User: The target is the putative phosphohistidine phosphatase SixA from Peptoniphilaceae.

Target sequence: MILYLMRHGDAESFADRDEERALTQEGIFQAEDTADAFLRREWPLPQKIIVSEYKRAVETAEVVAKKLGVHDVKIVSYKDATRWRNMKAYITDEPILFIAHQPSLGYTIEEITGQIVAVKKASLHRIEYDPILDKGVYVDKIERVRA

Starting minibinder: QESGMNERVEALREIQRKLQSGELSKSEAYRALRERFPGNFSPDQAQELVEHMEKQGVSQEEVAQLAALLFGAVAQAEAEEEQ

Predicted complex (target, then binder):
Amino acid sequence: MILYLMRHGDAESFADRDEERALTQEGIFQAEDTADAFLRREWPLPQKIIVSEYKRAVETAEVVAKKLGVHDVKIVSYKDATRWRNMKAYITDEPILFIAHQPSLGYTIEEITGQIVAVKKASLHRIEYDPILDKGVYVDKIERVRA
Amino acid sequence: QESGMNERVEALREIQRKLQSGELSKSEAYRALRERFPGNFSPDQAQELVEHMEKQGVSQEEVAQLAALLFGAVAQAEAEEEQ
């Protein structure tokens, strides 16, 4: 099955609480660029987006869901979005997109695929995942950051 | 936002100097960091601060030293929350 993993875009450095940090304008542009690149690649659309409850991740998901035309967006706890053991509970046979945080995405990619990859802001990573083996093959990524 | 990140880098440098001089123990340095950034101290923020230092051209050696201190403090905070 197809597993997509995406890091949220650039966010404000400070807020009253960390979970309330919003995307910057640059972060919005990064998410738009990633979504546009996704559409140009003609990859299978995710049937569902699972997103961390943190504002910066939710805002990234709002941009991506709108661009991709994905209507099924589920907001989950930080732990459910960042711990591979918890994330597996949301996996089906259909393509799925997780939107979450570093450093956990890098650890998750390495755990699934054995690959150590750079996970830039708003980068999106495609994995061919086997739920029976709990292993996957790293296929490709979208990483494009406006300066 | 960038000035706020630079202020955090300077706080890291100050605490790192005190750790290297022996003025602070490792656990005291971790506590000092958490006190400087209460309520805004997460693995995600720690990663963003490291990336900021790299973007600003901080040497690889200094980034490694400050990252070790920063993620040590994050790990200690997470361990305390799980008790």
């Amino acid at each position: 099955m197809i597993l997509y993993l995406m890091r949220h875009g650039d966010a404000e450095s400070f807020a009253d609480r960390d979970e309330e940090r919003a995307l910057t304008q640059e972060g919005i542009f990064q998410a738009e660029d990633t979504a546009d690149a996704f559409l140009r690649r003609e990859w299978p659309l995710p049937q569902k987006i699972i997103v961390s409850e943190y504002k910066r991740a939710v805002e990234t998901a709002e941009v991506v869901a709108k661009k991709l035309g994905v209507h099924d967006v589920k907001i989950v706890s930080y732990k459910d979005a960042t711990r591979w053991r918890n994330m597996k509970a949301y996996i089906t046979d259909e393509p799925i997109l997780f939107i979450a945080h570093q450093p956990s995405l890098g650890y998750t990619i390495e755990e699934i695929t054995g690959q150590i990859v750079a996970v830039k802001k708003a980068s999106l990573h495609r994995i061919e995942y086997d739920p029976i083996l709990d292993k996957g093959v790293y296929v490709d990524k979208i990483e494009r950051v406006r300066a | 936002q960038e000035s706020g990140m630079n202020e955090r880098v300077e706080a890291l440098r100050e605490i790192q100097r005190k750790l290297q001089s022996g003025e602070l123990s490792k656990s005291e340095a971790y506590r000092a960091l958490r006190e400087r950034f209460p309520g805004n101290f997460s693995p995600d923020q720690a990663q963003e601060l490291v990336e900021h230092m790299e973007k600003q051209g901080v040497s690889q050696e200094e980034v490694a030293q400050l990252a070790a201190l920063l993620f040590g403090a994050v790990a200690q905070a997470e361990a305390e929350e799980e008790q």

Model: All structures here, and all verdicts on whether a swap strengthens, weakens or maintains binding, come from computation rather than measurement.

User: What does Q1->V/S42->F do to the binder?

Model: Computed binding goes down. Both swaps replace polar loop residues with hydrophobic ones, but neither this design nor the start has a reliable placement on the target, so contacts cannot explain the drop.

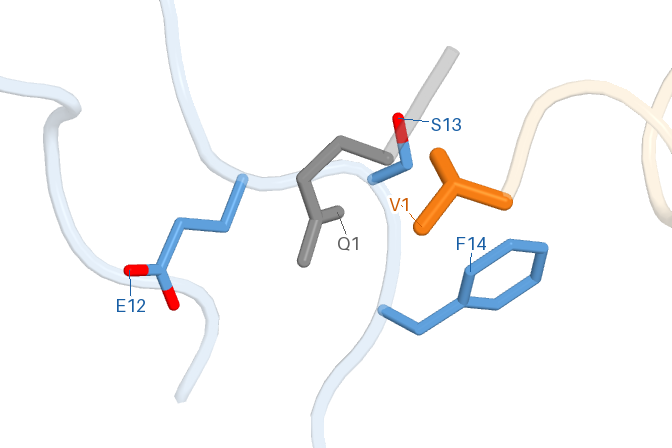
Q1->V near target E12, S13 and F14, with the old side chain gray, the new one orange and target residues blue. Here and below, any dashes link polar atoms that lie close in one sampled model; the description keeps to bonds found in a majority of the models.

User: What about R8->Y/G39->A/Q45->L/E78->Q?

Model: Computed binding goes up sharply, and this becomes the best design so far. A defined pose appears. Binder Y8, in helix 1, lies against target S13 and F14 and hydrogen-bonds to the S13 backbone. Loop residue A39 forms backbone-to-backbone hydrogen bonds with target D16 and D18 and touches R17. L45, in helix 3, rests on target D18 and R21, while Q78, in helix 4, has no lasting contact. The swaps share the credit.

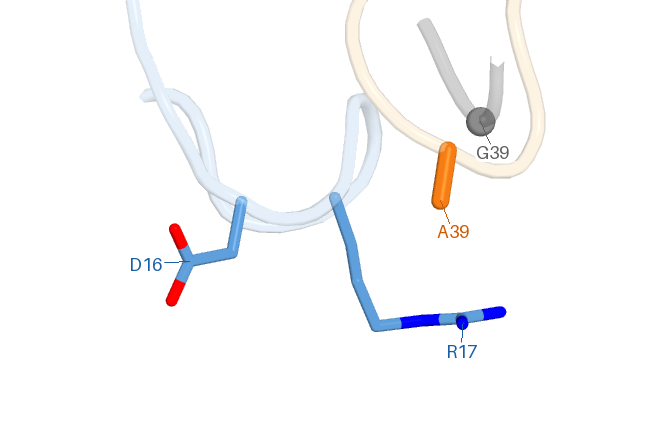
G39->A beside target D16 and R17.

User: And A39->G/E51->D on that design?

Model: The pair is predicted to be very damaging, leaving no dependable pose. Glycine may loosen the loop that paired with target D16 and D18. Aspartate keeps the charge of binder E51 in helix 3, but may be too short for its salt bridge with target R7.

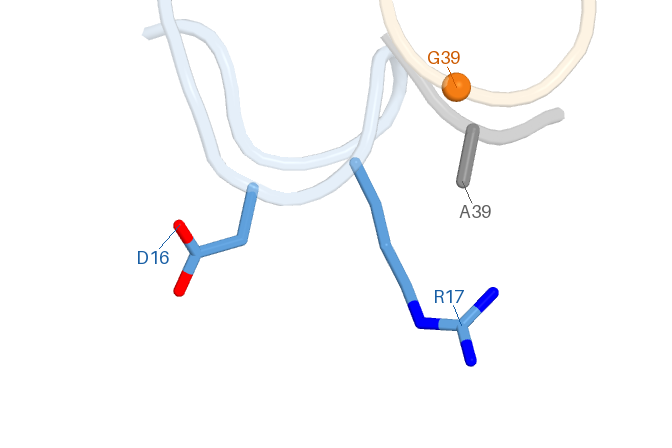
A39->G beside target D16 and R17.

User: How does G4->S/V74->A fare?

Model: It is predicted to be advantageous and becomes the best design so far. In helix 1, binder G4 only grazed target S13 and F14, whereas serine hydrogen-bonds to S13. Position 74, in helix 4, has no persistent contact either way. Elsewhere, binder F71 gains packing against target P103 and E81 a salt bridge with target R17, while Y8 loses target F14. The gain may reflect this wider adjustment as well as the serine.

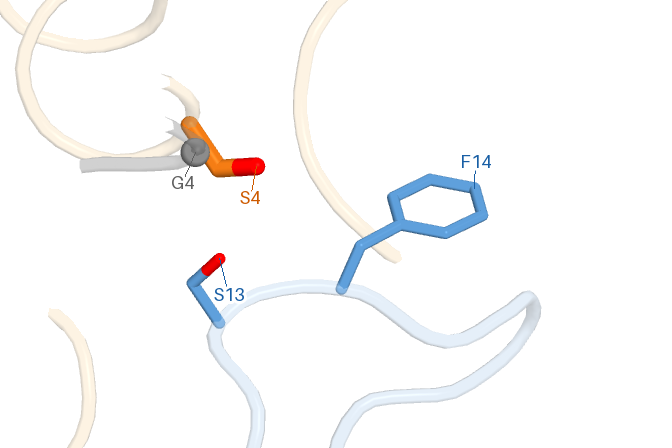
G4->S with target S13 and F14.

User: What happens with A29->I/P38->G/D44->S/Q78->D?

Model: Computed binding falls steeply, and the pose becomes uncertain. Binder D44, in helix 3, had hydrogen bonds to target H8 and H101 and a salt bridge with R56, which neutral serine cannot form. Binder P38 sat against target R17 and D18, and Q78 had come to hydrogen-bond with target Y54. A29, in helix 2, had no regular contact. Several losses could contribute.

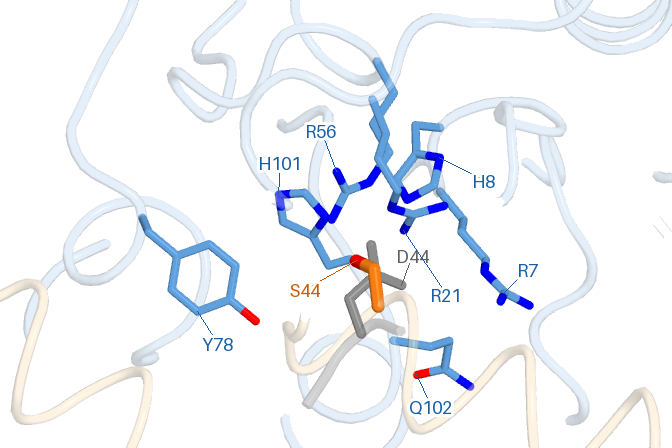
D44->S overlaid on the earlier pose, among target residues including H8, R56 and H101.

User: What about Q1->L/D44->T/L45->F/E82->K?

Model: This is predicted to be severely damaging, with no trustworthy pose. Leucine lacks the amide with which binder Q1 could hydrogen-bond to target E12 and S13. Threonine removes the charge at 44, and phenylalanine adds bulk where L45 met target R21. In helix 4, binder E82 had a salt bridge with target K79, which lysine would be expected to repel.

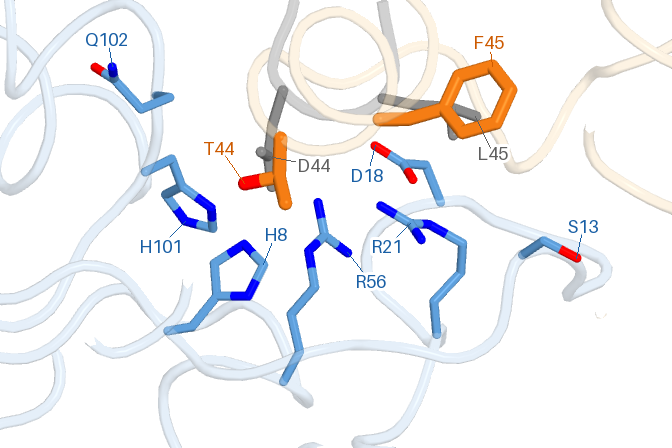
D44->T/L45->F overlaid on the earlier pose, near target H8, R21, R56 and H101.

User: And L45->Y/E81->D?

Model: Computed binding goes down. Binder Y45 keeps leucine's contact with target R21, adds D18 and hydrogen-bonds to the S13 backbone, and binder S42 and D44 pick up target Y78. However, binder S4 and Y8 both lose S13, and the shorter D81 loses the salt bridge with target R17. Tyrosine may be displacing helix 1 from S13, trading established contacts for its own.

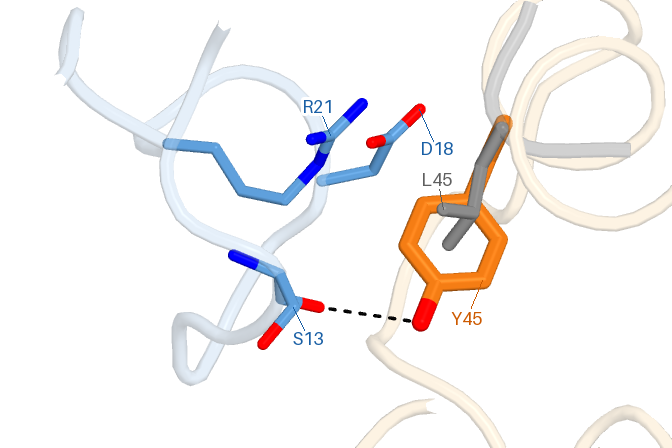
L45->Y with target S13, D18 and R21.

User: What does Q1->W/E48->Y do?

Model: A large drop in computed binding follows, and the binder sits differently. Its Q1 had hydrogen-bonded to target E12 and S13, and E48, in helix 3, had a salt bridge with target R21. Neither aromatic replacement finds a stable partner, suggesting that bulk is a poor substitute for these polar interactions.

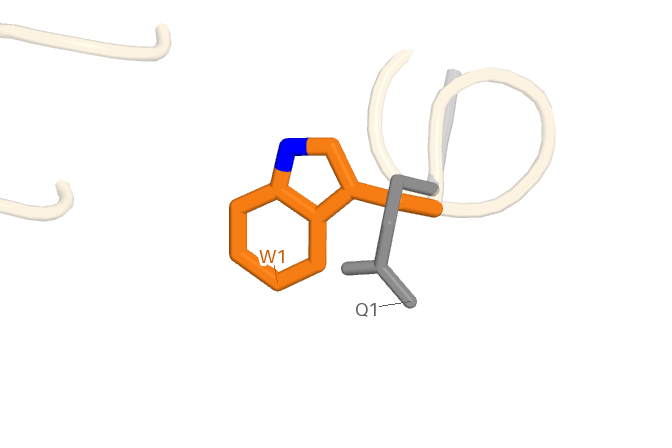
Q1->W, with the earlier binder overlaid on the variant's pose.

User: How about Y8->P/S42->A/E48->Q/E82->Q?

Model: The set is predicted to be highly damaging, and the pose changes. Proline loses binder Y8's hold on target S13 and may distort helix 1. Alanine lacks the hydroxyl of S42, which hydrogen-bonded to target D18. The glutamines give up the salt bridges to target R21 and K79, and of the new residues only Q48 even brushes the target, at D18.

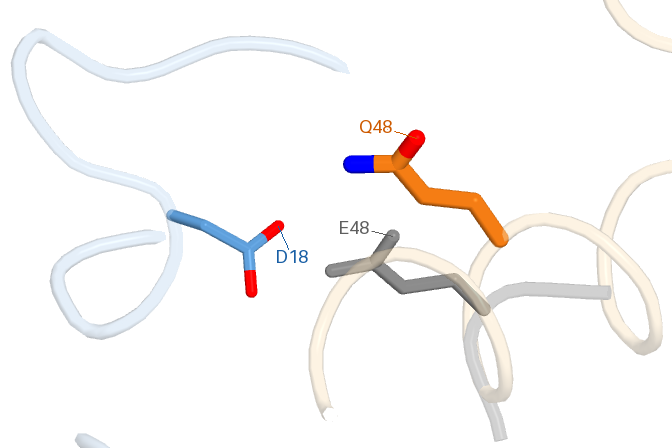
E48->Q near target D18, with the earlier binder overlaid on the variant's pose.

User: What comes of A39->S/D44->S/K55->S/E82->D?

Model: Computed binding goes down heavily, and no clear pose remains. Binder position 44 loses the charge that faced target R56, the acid facing target K79 is shortened, and the loop beside target D16 to D18 is altered. K55, in helix 3, had no sustained contact. D44 is a plausible cause, though not an isolated one.

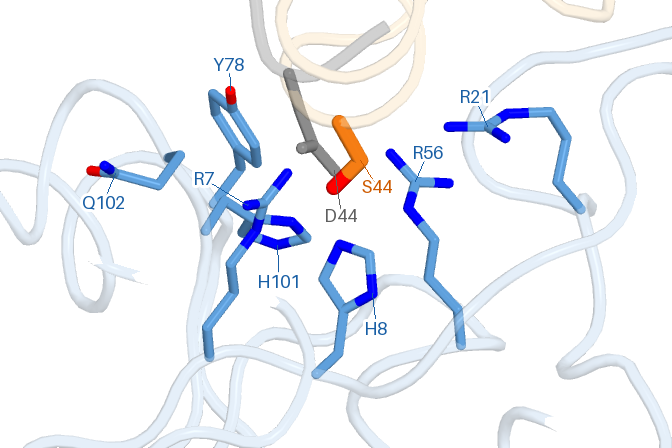
D44->S overlaid on the earlier pose, near target H8, R56 and H101.

User: And Q1->I/D44->E/Q78->R/E81->I?

Model: These swaps are predicted to be very damaging, leaving the placement unresolved. Glutamate preserves the charge at binder position 44, but its extra length may fit poorly among target H8, R56 and H101. The other swaps replace the binder's partners for target E12, Y54 and R17, so length alone cannot be blamed.

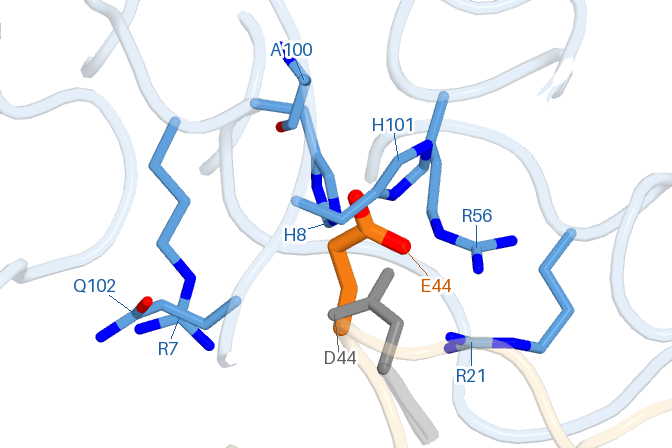
D44->E overlaid on the earlier pose, near target H8, R56 and H101.

User: What about P38->G/L45->D/Q78->D/E82->D?

Model: Computed binding drops a long way, with the binder in another pose. Its G38 and D45 lose the packing that proline made against target R17 and D18 and leucine against R21. Binder D78 and D82 leave target Y54 and K79 for salt bridges with R83 and R85, which apparently do not compensate.

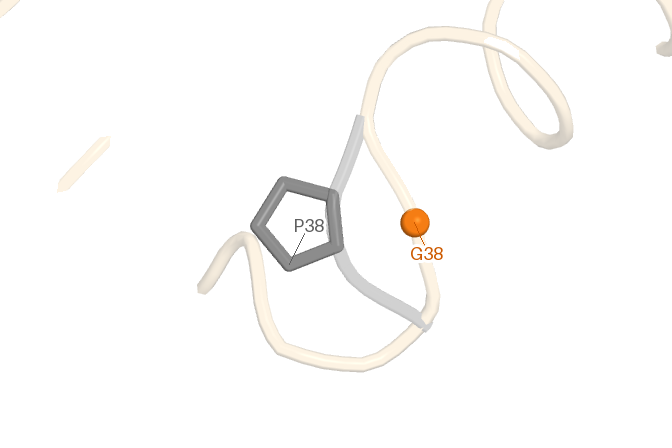
P38->G, with the earlier binder overlaid on the variant's pose.

User: How does Y8->N/E48->I do?

Model: The prediction is that it is strongly damaging, and the binder is repositioned. Asparagine does not reproduce binder Y8's contacts with target S13, perhaps for lack of reach, and isoleucine cannot form E48's salt bridge with target R21. Neither stays in touch with the target.

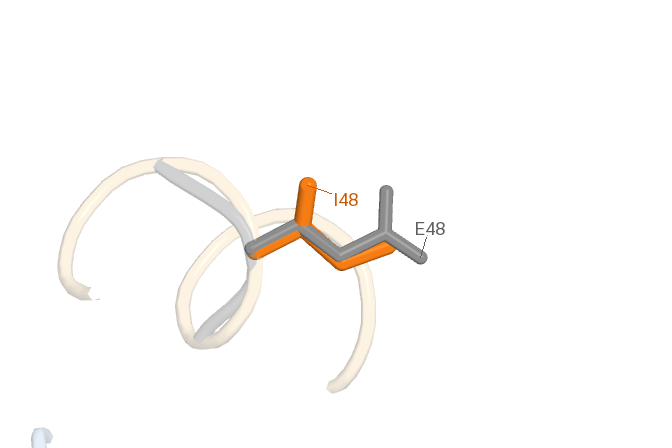
E48->I, with the earlier binder overlaid on the variant's pose.

User: And F71->E/E82->W?

Model: Computed binding goes down substantially. In helix 4, glutamate loses binder F71's nonpolar contact with target P103, and tryptophan loses E82's salt bridge with target K79. Binder S4, A39 and N40 also lose contacts with target S13, R17 and Y54, respectively, so the disturbance spreads beyond this helix.

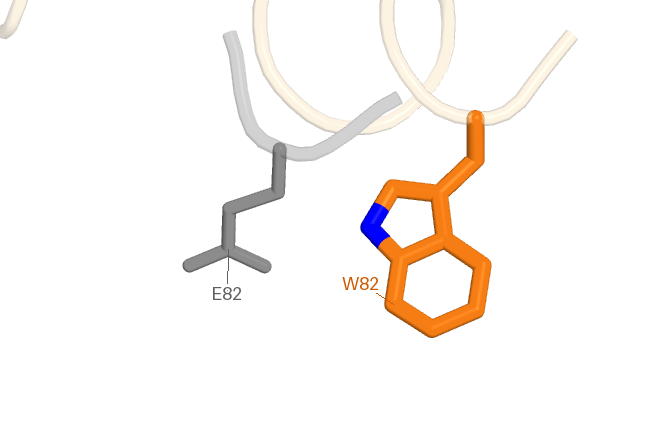
E82->W, with the earlier binder overlaid on the variant's pose.

User: What does M53->L/E81->L do?

Model: Computed binding goes up, making this the best design so far. Neither leucine, in helix 3 or helix 4, keeps contact with the target, and binder E81's salt bridge with target R17 disappears. Binder N40 gives up its hydrogen bond to target Y54 and settles against E19, while S4 loses its bond to target S13. These contacts do not readily explain the gain, although leucine may help stabilize the binder's helices.

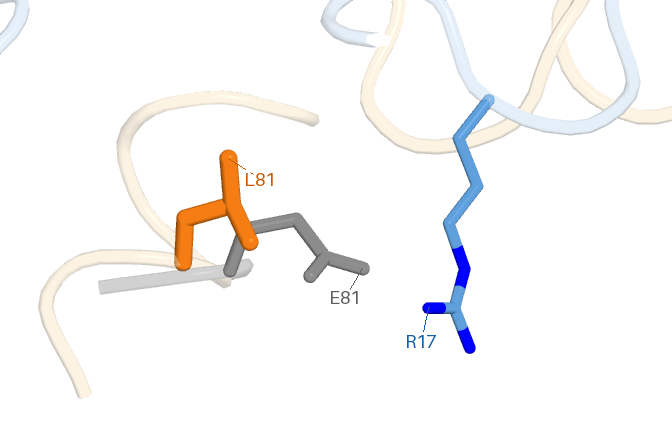
E81->L near target R17.

User: What about D44->N/E82->Q on that design?

Model: It is predicted to be severely damaging, and no convincing pose survives. The amides keep roughly the same shapes but remove the charges behind binder D44's salt bridge with target R56 and E82's, now with target R83. This suggests that charge matters at one or both sites.

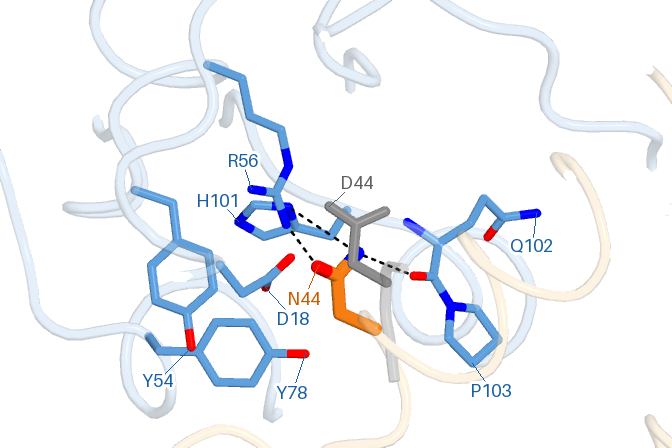
D44->N among target residues including R56, Y78 and H101.

User: Which design is best overall?

Model: The one carrying G4->S/R8->Y/G39->A/Q45->L/M53->L/V74->A/E78->Q/E81->L, with a confidently modelled interface and computed binding far above the start.

Its sequence: QESSMNEYVEALREIQRKLQSGELSKSEAYRALRERFPANFSPDLAQELVEHLEKQGVSQEEVAQLAALLFGAAAQAQAELEQ

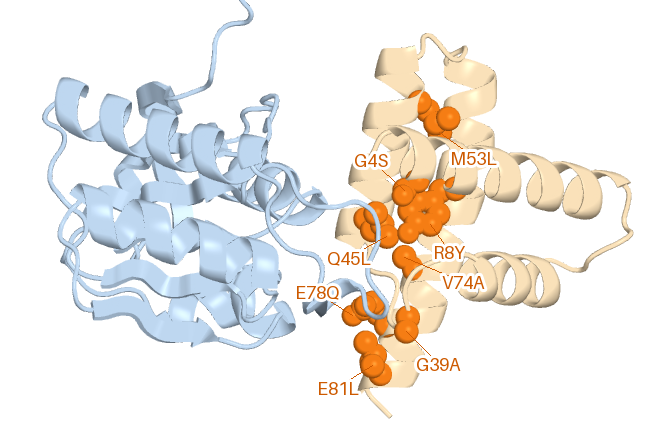
The whole final complex, with the target pale blue, the binder pale orange and side chains that differ from the start as orange spheres.

User: What does this target want from a binder?

Model: The predictions favor acidic side chains facing its basic residues: binder D44 at target H8, R56 and H101, E48 at R21, E51 at R7, and E82 at K79 and R83. Every design that replaces D44 loses a reliable pose, though always with other swaps present.

Along the target loop, they favor polar Q1 and aromatic Y8 at target E12 and S13. Binder P38, a small A39 and a hydroxyl-bearing S42 meet target D16 to D18, with N40 at E19. Moderate hydrophobic bulk at L45 suits target D18 and R21, and the ring of F71 suits target P103. The hydrogen bond from binder position 4 and the salt bridge from 81 appear dispensable.

Since swaps come in groups, the cautions are inferences: avoid neutralizing or resizing the key acids, putting glycine at 38 or 39, making position 1 hydrophobic, removing the rings at 8 and 71, or placing an aromatic or acidic residue at 45.